# Fitting a minibinder to the helix and strand edge of a DUF3883 protein

This site on a bacterial DUF3883 domain-containing protein poses a mixed chemical problem. A helix displays leucine, tyrosine and tryptophan among charged side chains, while a neighboring strand offers backbone hydrogen bonds between lysines. A binder has to cover the nonpolar surface while accommodating the polar groups around it.

Target sequence: MGELGEELVLNYEKWRLDQAGKSSLAERVEWISKVQGDGAGFDILSRNANGTDRYIEVKTTKLGELTPIYITRNELSFSQAKAEQYHVYRVFQFATKPKLFTKCGSLDRIGRLEAVEWVGRW

Starting 92-residue minibinder: RLITLLDVEEGDDLRVTVRIKGKTYSFVLGPPETDEEERAYAKAWAAIREAVKDVAEAEKRRGKYSYGLAFLAQLFGDDDEELKEEVLEALR

This is the structural model for those sequences.
């Protein structure tokens, strides 16, 4: 399900850029999580129309728009480092009537975070 | 083109404006706030369903992959699975 939601966003980003007259930028959109794995802290490397990088984290659910997202420390850290270029694309109702909204900013700014898991070390 | 993306307003609403067979439709891909927005979505989507097969065949004749058709096909839900598969096959 997560991979299918990422593919939806990939095609949307390419369409958005192509329709803006930025076909070369559309061709450069990369599916980072698929080709590099999860270590980058985001899923899709896209571009703003002016050519600057857009870092996209895709969060997919079969449930409604208010369903919480779960984030990792790596994702939070990356979002804070790149806050002006970091986006969450929320894909929801994915099986029945797929819908999408976006938020731009670091994860702690665009939403409210609660700690739910701890790593204990000695 | 039979379906053309004209504009996207990003954010909580994610508004999309398309032209389908000469008519313009604006609808919200995000959560609808009003019954009017839900009706606009349904109207635009009905027009997409009617046009999408012809658009897919036309795009296949052009020999260029259409990101827009691929995206729209992925927005089909369970009730449209057969049409979705026909469109995606045409994009192959």
């Amino acid at each position: 399900m997560g991979e299918l939601g990422e593919e939806l966003v990939l095609n949307y980003e390419k369409w958005r850029l192509d329709q803006a007259g930025k076909s070369s930028l559309a061709e450069r959109v990369e599916w980072i999580s698929k080709v590099q794995g999860d270590g980058a802290g985001f899923d899709i490397l896209s571009r703003n129309a002016n050519g600057t990088d857009r870092y996209i984290e895709v969060k997919t659910t079969k449930l409604g728009e208010l369903t919480p997202i779960y984030i990792t420390r790596n994702e939070l850290s990356f979002s804070q480092a790149k806050a002006e270029q970091y986006h969450v694309y929320r894909v929801f109702q994915f099986a029945t009537k797929p819908k999408l909204f976006t938020k731009c900013g670091s994860l702690d700014r665009i939403g409210r975070l609660e700690a739910v898991e701890w790593v204990g070390r000695w | 083109r039979l379906i053309t993306l004209l504009d996207v307003e990003e954010g909580d609403d994610l508004r999309v404006t398309v032209r389908i067979k000469g008519k313009t439709y604006s609808f919200v891909l995000g959560p609808p706030e009003t019954d009017e927005e839900e009706r606009a979505y349904a109207k635009a989507w009905a027009a997409i369903r009617e046009a999408v097969k012809d658009v897919a065949e036309a795009e296949k004749r052009r020999g260029k992959y259409s990101y827009g058709l691929a995206f729209l096909a992925q927005l089909f839900g369970d009730d449209d699975e057969e049409l979705k598969e026909e469109v995606l096959e045409a994009l192959r």

All structures and binding outcomes here come from computational prediction, not measurement. Each design is compared with the parent sequence, the best one so far. Edited positions belong to the binder, and target residues are marked as such.

## Design 1

The edits are T to E at position 4, in the first strand, and P to F at loop position 32. T4 only grazes target Q19, and P32 grazes target K99.

The pair is predicted to boost binding greatly, and becomes the parent sequence. F32 rests against target K99, while E4 stays peripheral. An aromatic ring suits lysine's long hydrocarbon stem and may explain the gain, though neither edit is tested alone.

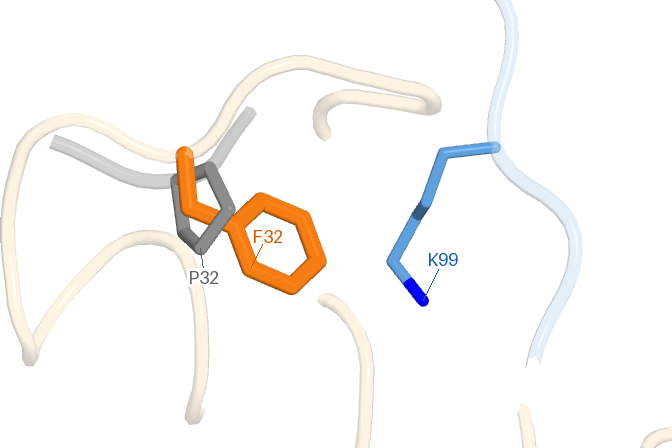
P to F at position 32 beside target K99, with the old side chain gray, the new one orange and target residues blue. Dashes in these pictures mark polar contacts in a single prediction; the description keeps to bonds found in a majority of the models.

## Design 2

This design changes L to T at loop position 29 and L to M at position 75, in the second helix. L29 pairs its backbone with target L100, and L75 contacts target P98.

It scores below the parent sequence and is dropped. T29 keeps the pairing and adds a hydrogen bond, and M75 reaches target L8, P98 and K99. However, the binder's R1 loses its salt bridge to target D18, and its Y41 leaves target K97. The local additions may not repay these losses.

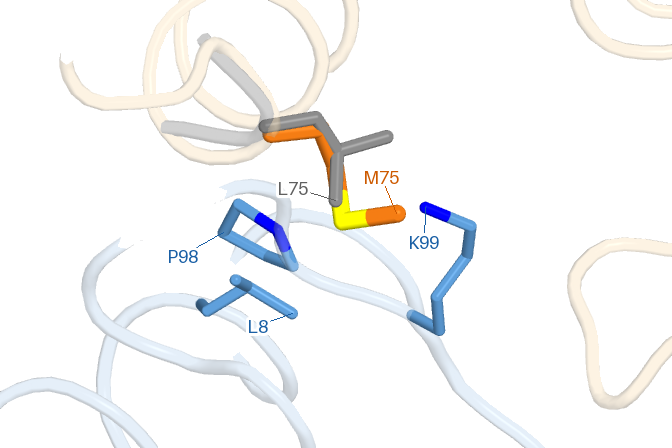
L to M at position 75, with target L8, P98 and K99.

## Design 3

The edits are E to V at position 4, L to V at position 29 and Q to Y at position 74. E4 skims target W15 and Q19, and L29 pairs with target L100. Helical Q74 touches target L8 and hydrogen-bonds to target N11.

Predicted binding is far weaker, so the parent sequence stays. No reliable bound arrangement emerges. Tyrosine may be too bulky to replace the glutamine amide, but either valine could also be responsible.

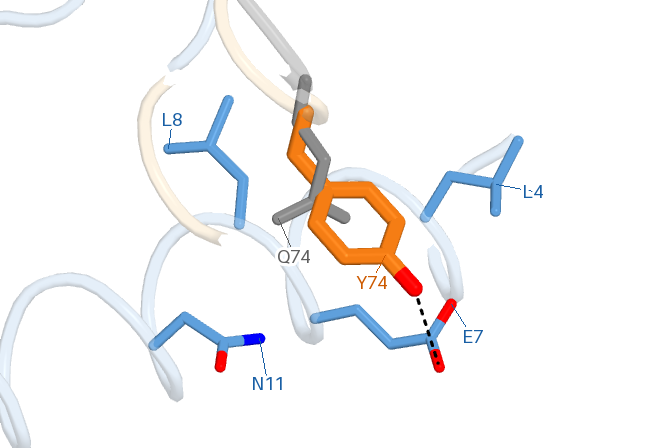
Q to Y at position 74, with target L4, E7, L8 and N11.

## Design 4

Here the edits are L to G at strand position 5 and F to V at helix position 71. L5 lies against target W15, R16 and Q19, while F71 spans target L8, N11, Y12, W15 and L100.

These edits are predicted to diminish binding sharply and are discarded. G5 hardly reaches the target, and V71 loses target L8 and L100. Both remove hydrocarbon from around target W15, probably leaving that patch poorly covered.

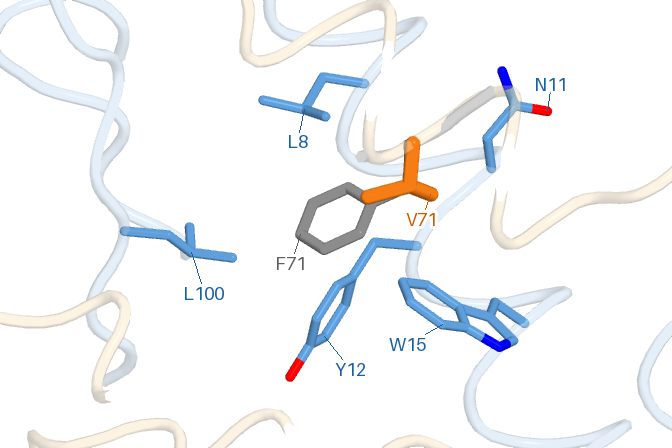
F to V at position 71, with target L8, N11, Y12, W15 and L100.

## Design 5

The edits are L to F at loop position 14 and V to L at strand position 16. L14 touches target L100, and V16 has no consistent partner.

This design is predicted to bind more tightly and becomes the parent sequence. F14 contacts target Y12, L100, F101 and T102, while L16 just brushes Y12. The binder's E10 also gains a hydrogen bond to that tyrosine. The larger ring plausibly fills the space between the target's helix and strand, although the credit belongs to the pair.

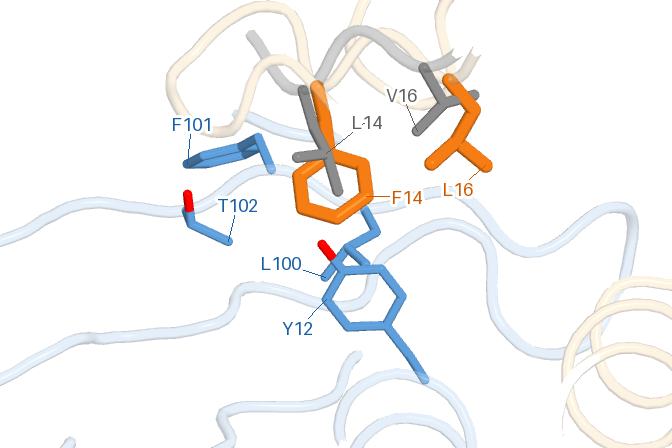
L to F at position 14 and V to L at position 16, with target Y12, L100, F101 and T102.

## Design 6

This design changes V to F at position 8, L to F at position 16 and L to I at position 29. V8 sits against target Y12 and R16, and L16 brushes Y12. The backbone of L29 bonds to target K99 and L100.

It scores far below the parent sequence and is set aside. F16 meets target Y12, but F8 loses it, and I29 loses the bond to target K99. The binder's second helix also gives up contacts with target L8 and N11. The added rings may crowd the interface.

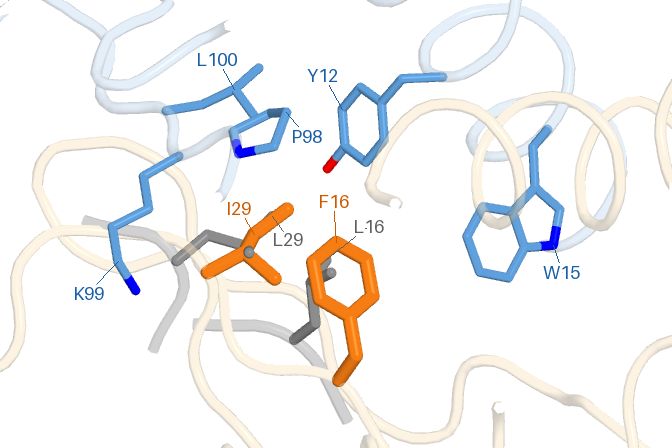
L to I at position 29 and L to F at position 16, with target Y12, W15, P98, K99 and L100.

## Design 7

The edits are G to Y at position 68, L to I at position 75 and D to L at position 78. G68 lies at the edge of target W15, L75 contacts target L8 and P98, and D78 pairs its backbone with target T96.

Together they are predicted to diminish binding severely, and none is kept. The binder cannot be placed with confidence. A tyrosine may not fit where glycine approaches the target, but that is conjecture.

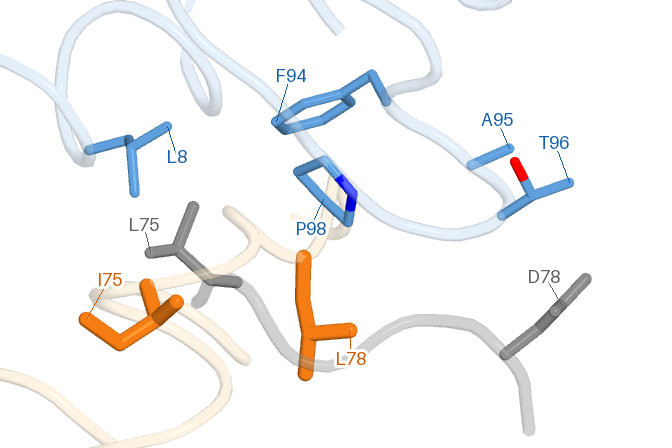
L to I at position 75 and D to L at position 78, overlaid on the parent's pose, with target L8, F94, A95, T96 and P98.

## Design 8

The loop edits are D to I at position 12 and P to I at position 31. D12 forms a salt bridge with target K103, and P31 nestles against target E65, F92 and F101.

Predicted binding is essentially unchanged, and the parent sequence stays. I12 trades the salt bridge for contact with target F101 and K103, while I31 keeps target E65 and F101. New nonpolar contact may offset the lost charge pair.

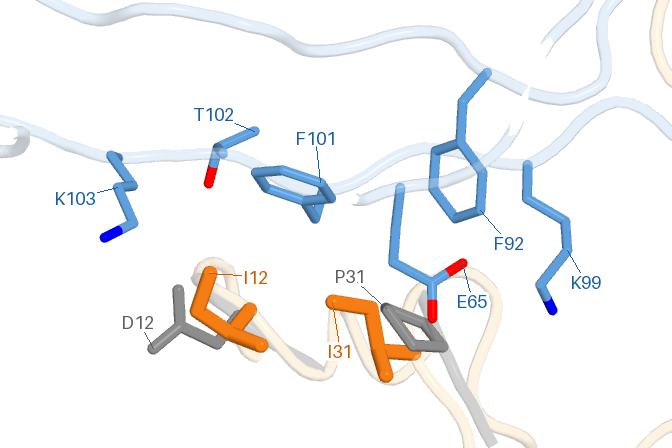
P to I at position 31 and D to I at position 12, with target E65, F92, K99, F101, T102 and K103.

## Design 9

The edits are V to A at position 8 and, in the first helix, W to Y at position 45 and R to Q at position 49. V8 contacts target Y12 and R16, W45 has no lasting partner, and R49 sits near the likewise positive target K97.

The design scores above the parent sequence and replaces it. A8 withdraws, the binder's E10 settles against target Y12, and Y45 meets target K97. A salt bridge also appears between the binder's R92 and target E7. Neutral Q49 likely relieves repulsion, though its share cannot be separated.

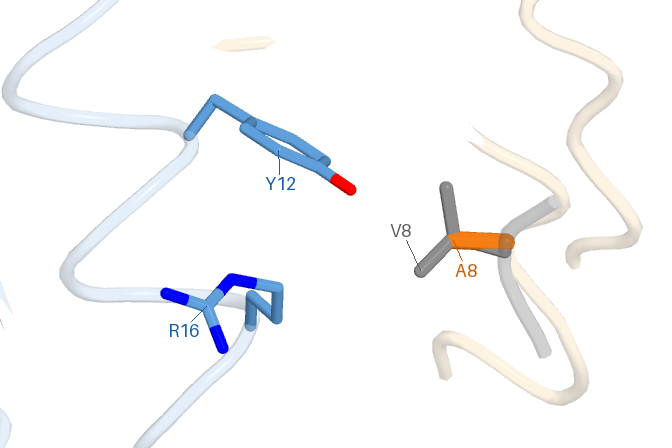
V to A at position 8, with target Y12 and R16.

## Design 10

This design changes I to F at position 3, V to A at position 18 and P to N at position 31. I3 rests on target W15, V18 grazes it, and P31 contacts target E65, F92 and F101.

It is predicted to bind much more weakly and is dropped. F3 and A18 both lose target W15, and N31 keeps only target E65. Isoleucine was tolerated at position 31 in design 8, so polar asparagine may suit these aromatic neighbors poorly. The uncovered tryptophan could matter as much.

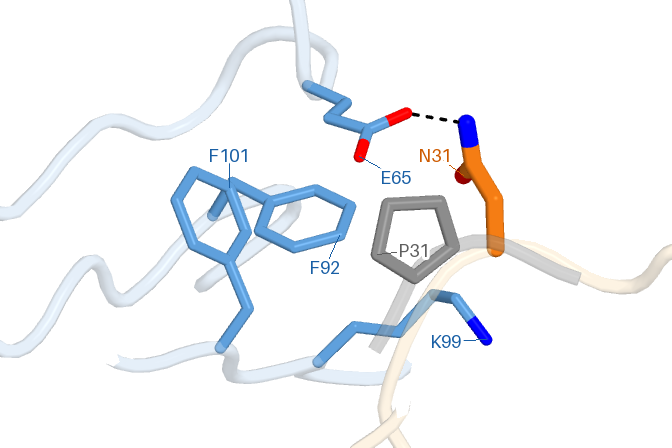
P to N at position 31, with target E65, F92, K99 and F101.

## Design 11

The edits are E to M at loop position 10 and A to N at helix position 70. E10 forms salt bridges with target R16 and R54 and hydrogen-bonds to target Y12, despite nearby target E13. A70 touches target N11.

Predicted binding falls steeply, leaving the parent sequence in place. M10 contacts target Y12 and R16 but cannot form salt bridges. N70 still touches target N11, which loses its hydrogen bond to the binder's Q74. Either polar loss could be costly.

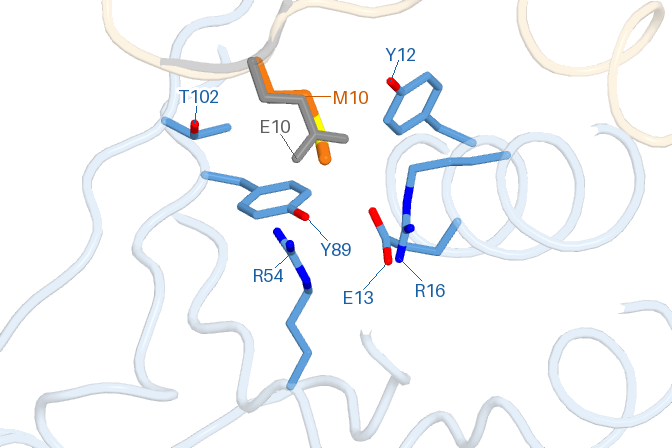
E to M at position 10, with target Y12, E13, R16, R54, Y89 and T102.

## Design 12

Here the edits are L to Q at position 5 and F to W at position 71. L5 covers target W15, R16 and Q19, and F71 contacts target L8, Y12 and W15.

The design scores far below the parent sequence and is discarded. Its placement is too uncertain to read contacts. Glutamine may be too polar beside target W15, or tryptophan too large for the phenylalanine's space.

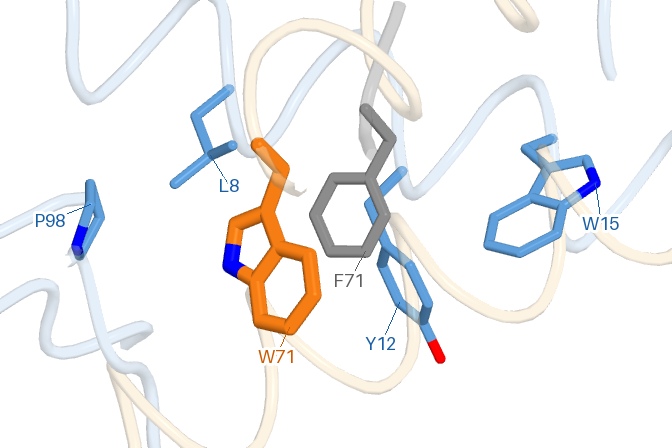
F to W at position 71, overlaid on the parent's pose, with target L8, Y12, W15 and P98.

## Design 13

This design changes F to L at position 71 and L to F at position 75. Both old residues touch target L8, with F71 also reaching target Y12 and W15, and L75 reaching target P98.

The swap is predicted to diminish binding drastically and is not kept. No dependable complex emerges. Since the composition is unchanged, the ring's location appears to matter more than overall hydrophobicity.

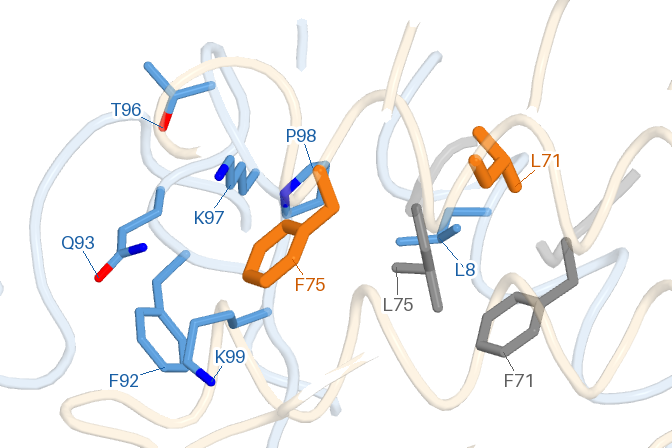
F to L at position 71 and L to F at position 75, overlaid on the parent's pose, with target L8, F92, Q93 and T96 through K99.

## Design 14

The edits are L to V at position 5, V to M at strand position 28 and L to M at position 75. L5 contacts target W15, R16 and Q19, V28 skims target K99, and L75 contacts target L8 and P98.

Binding is predicted to be weaker, so the parent sequence stays. V5 loses target R16, M28 finds no stable partner, and M75 keeps leucine's contacts. The binder's L29 and G30 lose backbone bonds to target K99, and G30 also to target L100, suggesting a loosened grip on the strand.

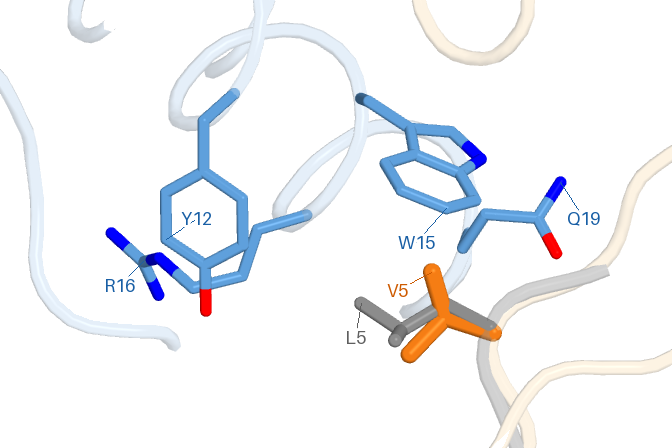
L to V at position 5, with target Y12, W15, R16 and Q19.

## Design 15

The edits are E to D at position 10 and L to I at position 75. E10 engages target Y12, R16 and R54, while L75 contacts target L8 and P98.

This design scores about level with the parent sequence, which is retained. D10 keeps the salt bridge to target R54 and no longer lies close to target E13. I75 preserves leucine's contacts, so it is unlikely to explain design 7 alone. Set against design 11, this suggests that charge matters more than length at position 10.

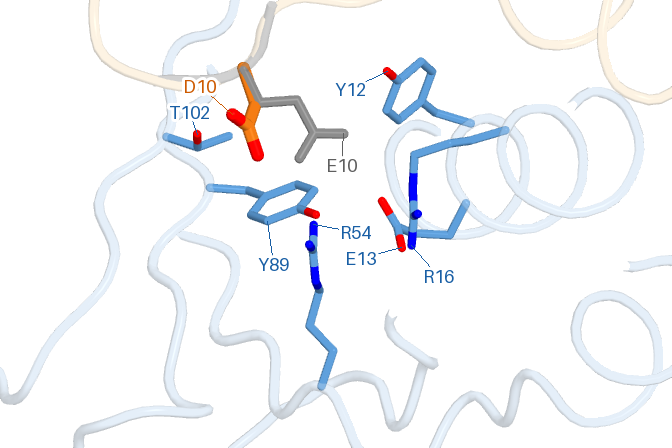
E to D at position 10, with target Y12, E13, R16, R54, Y89 and T102.

## Design 16

This design changes R to E at position 1 and Y to A at position 45. R1 grazes target Q19, and Y45 leans on target K97.

Predicted binding holds steady, and the parent sequence stays. E1 hydrogen-bonds to target Q19 but approaches the negative target D18. A45 still touches target K97, now joined by the binder's F76 and D78. A ring at position 45 therefore seems dispensable.

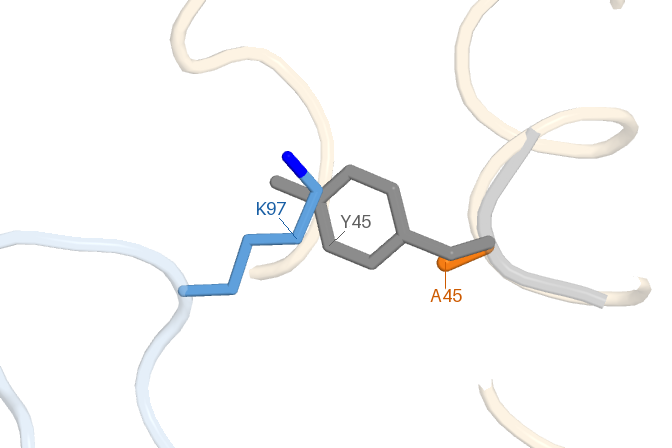
Y to A at position 45, with target K97.

## What this target wants from a binder

The best overall is design 9, which carries the edits of designs 1, 5 and 9. It scores far above the starting minibinder, with a confidently predicted interface.

Final sequence: RLIELLDAEEGDDFRLTVRIKGKTYSFVLGPFETDEEERAYAKAYAAIQEAVKDVAEAEKRRGKYSYGLAFLAQLFGDDDEELKEEVLEALR

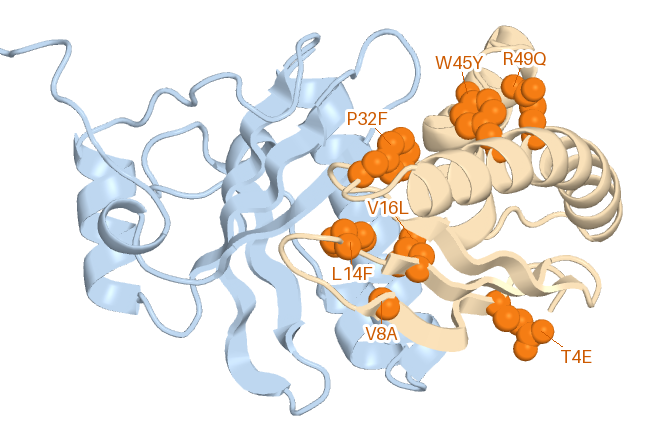
The final complex, with the target pale blue, the binder pale orange and side chains that differ from the start as orange spheres.

The predictions favor closely fitted nonpolar cover over target L8, Y12 and W15, supplied by the binder's I3, L5, Y67, F71 and L75. Every design replacing L5 or F71 scores lower, while position 75 tolerates isoleucine. The binder's Q74 adds a hydrogen bond to target N11.

Along the target strand, they favor backbone pairing from the binder's G11, L29 and G30. Around it sit phenylalanines at positions 14 and 32 and a nonpolar residue at position 31. They also favor an acid at position 10 facing the target's arginines, a small residue at position 8 and a neutral one at position 49.

Edits are tested only in groups, so these assignments remain inferences. The predictions argue against uncovering target W15, crowding the target's helix with extra rings, removing the charge at position 10 and disturbing the backbone pairing.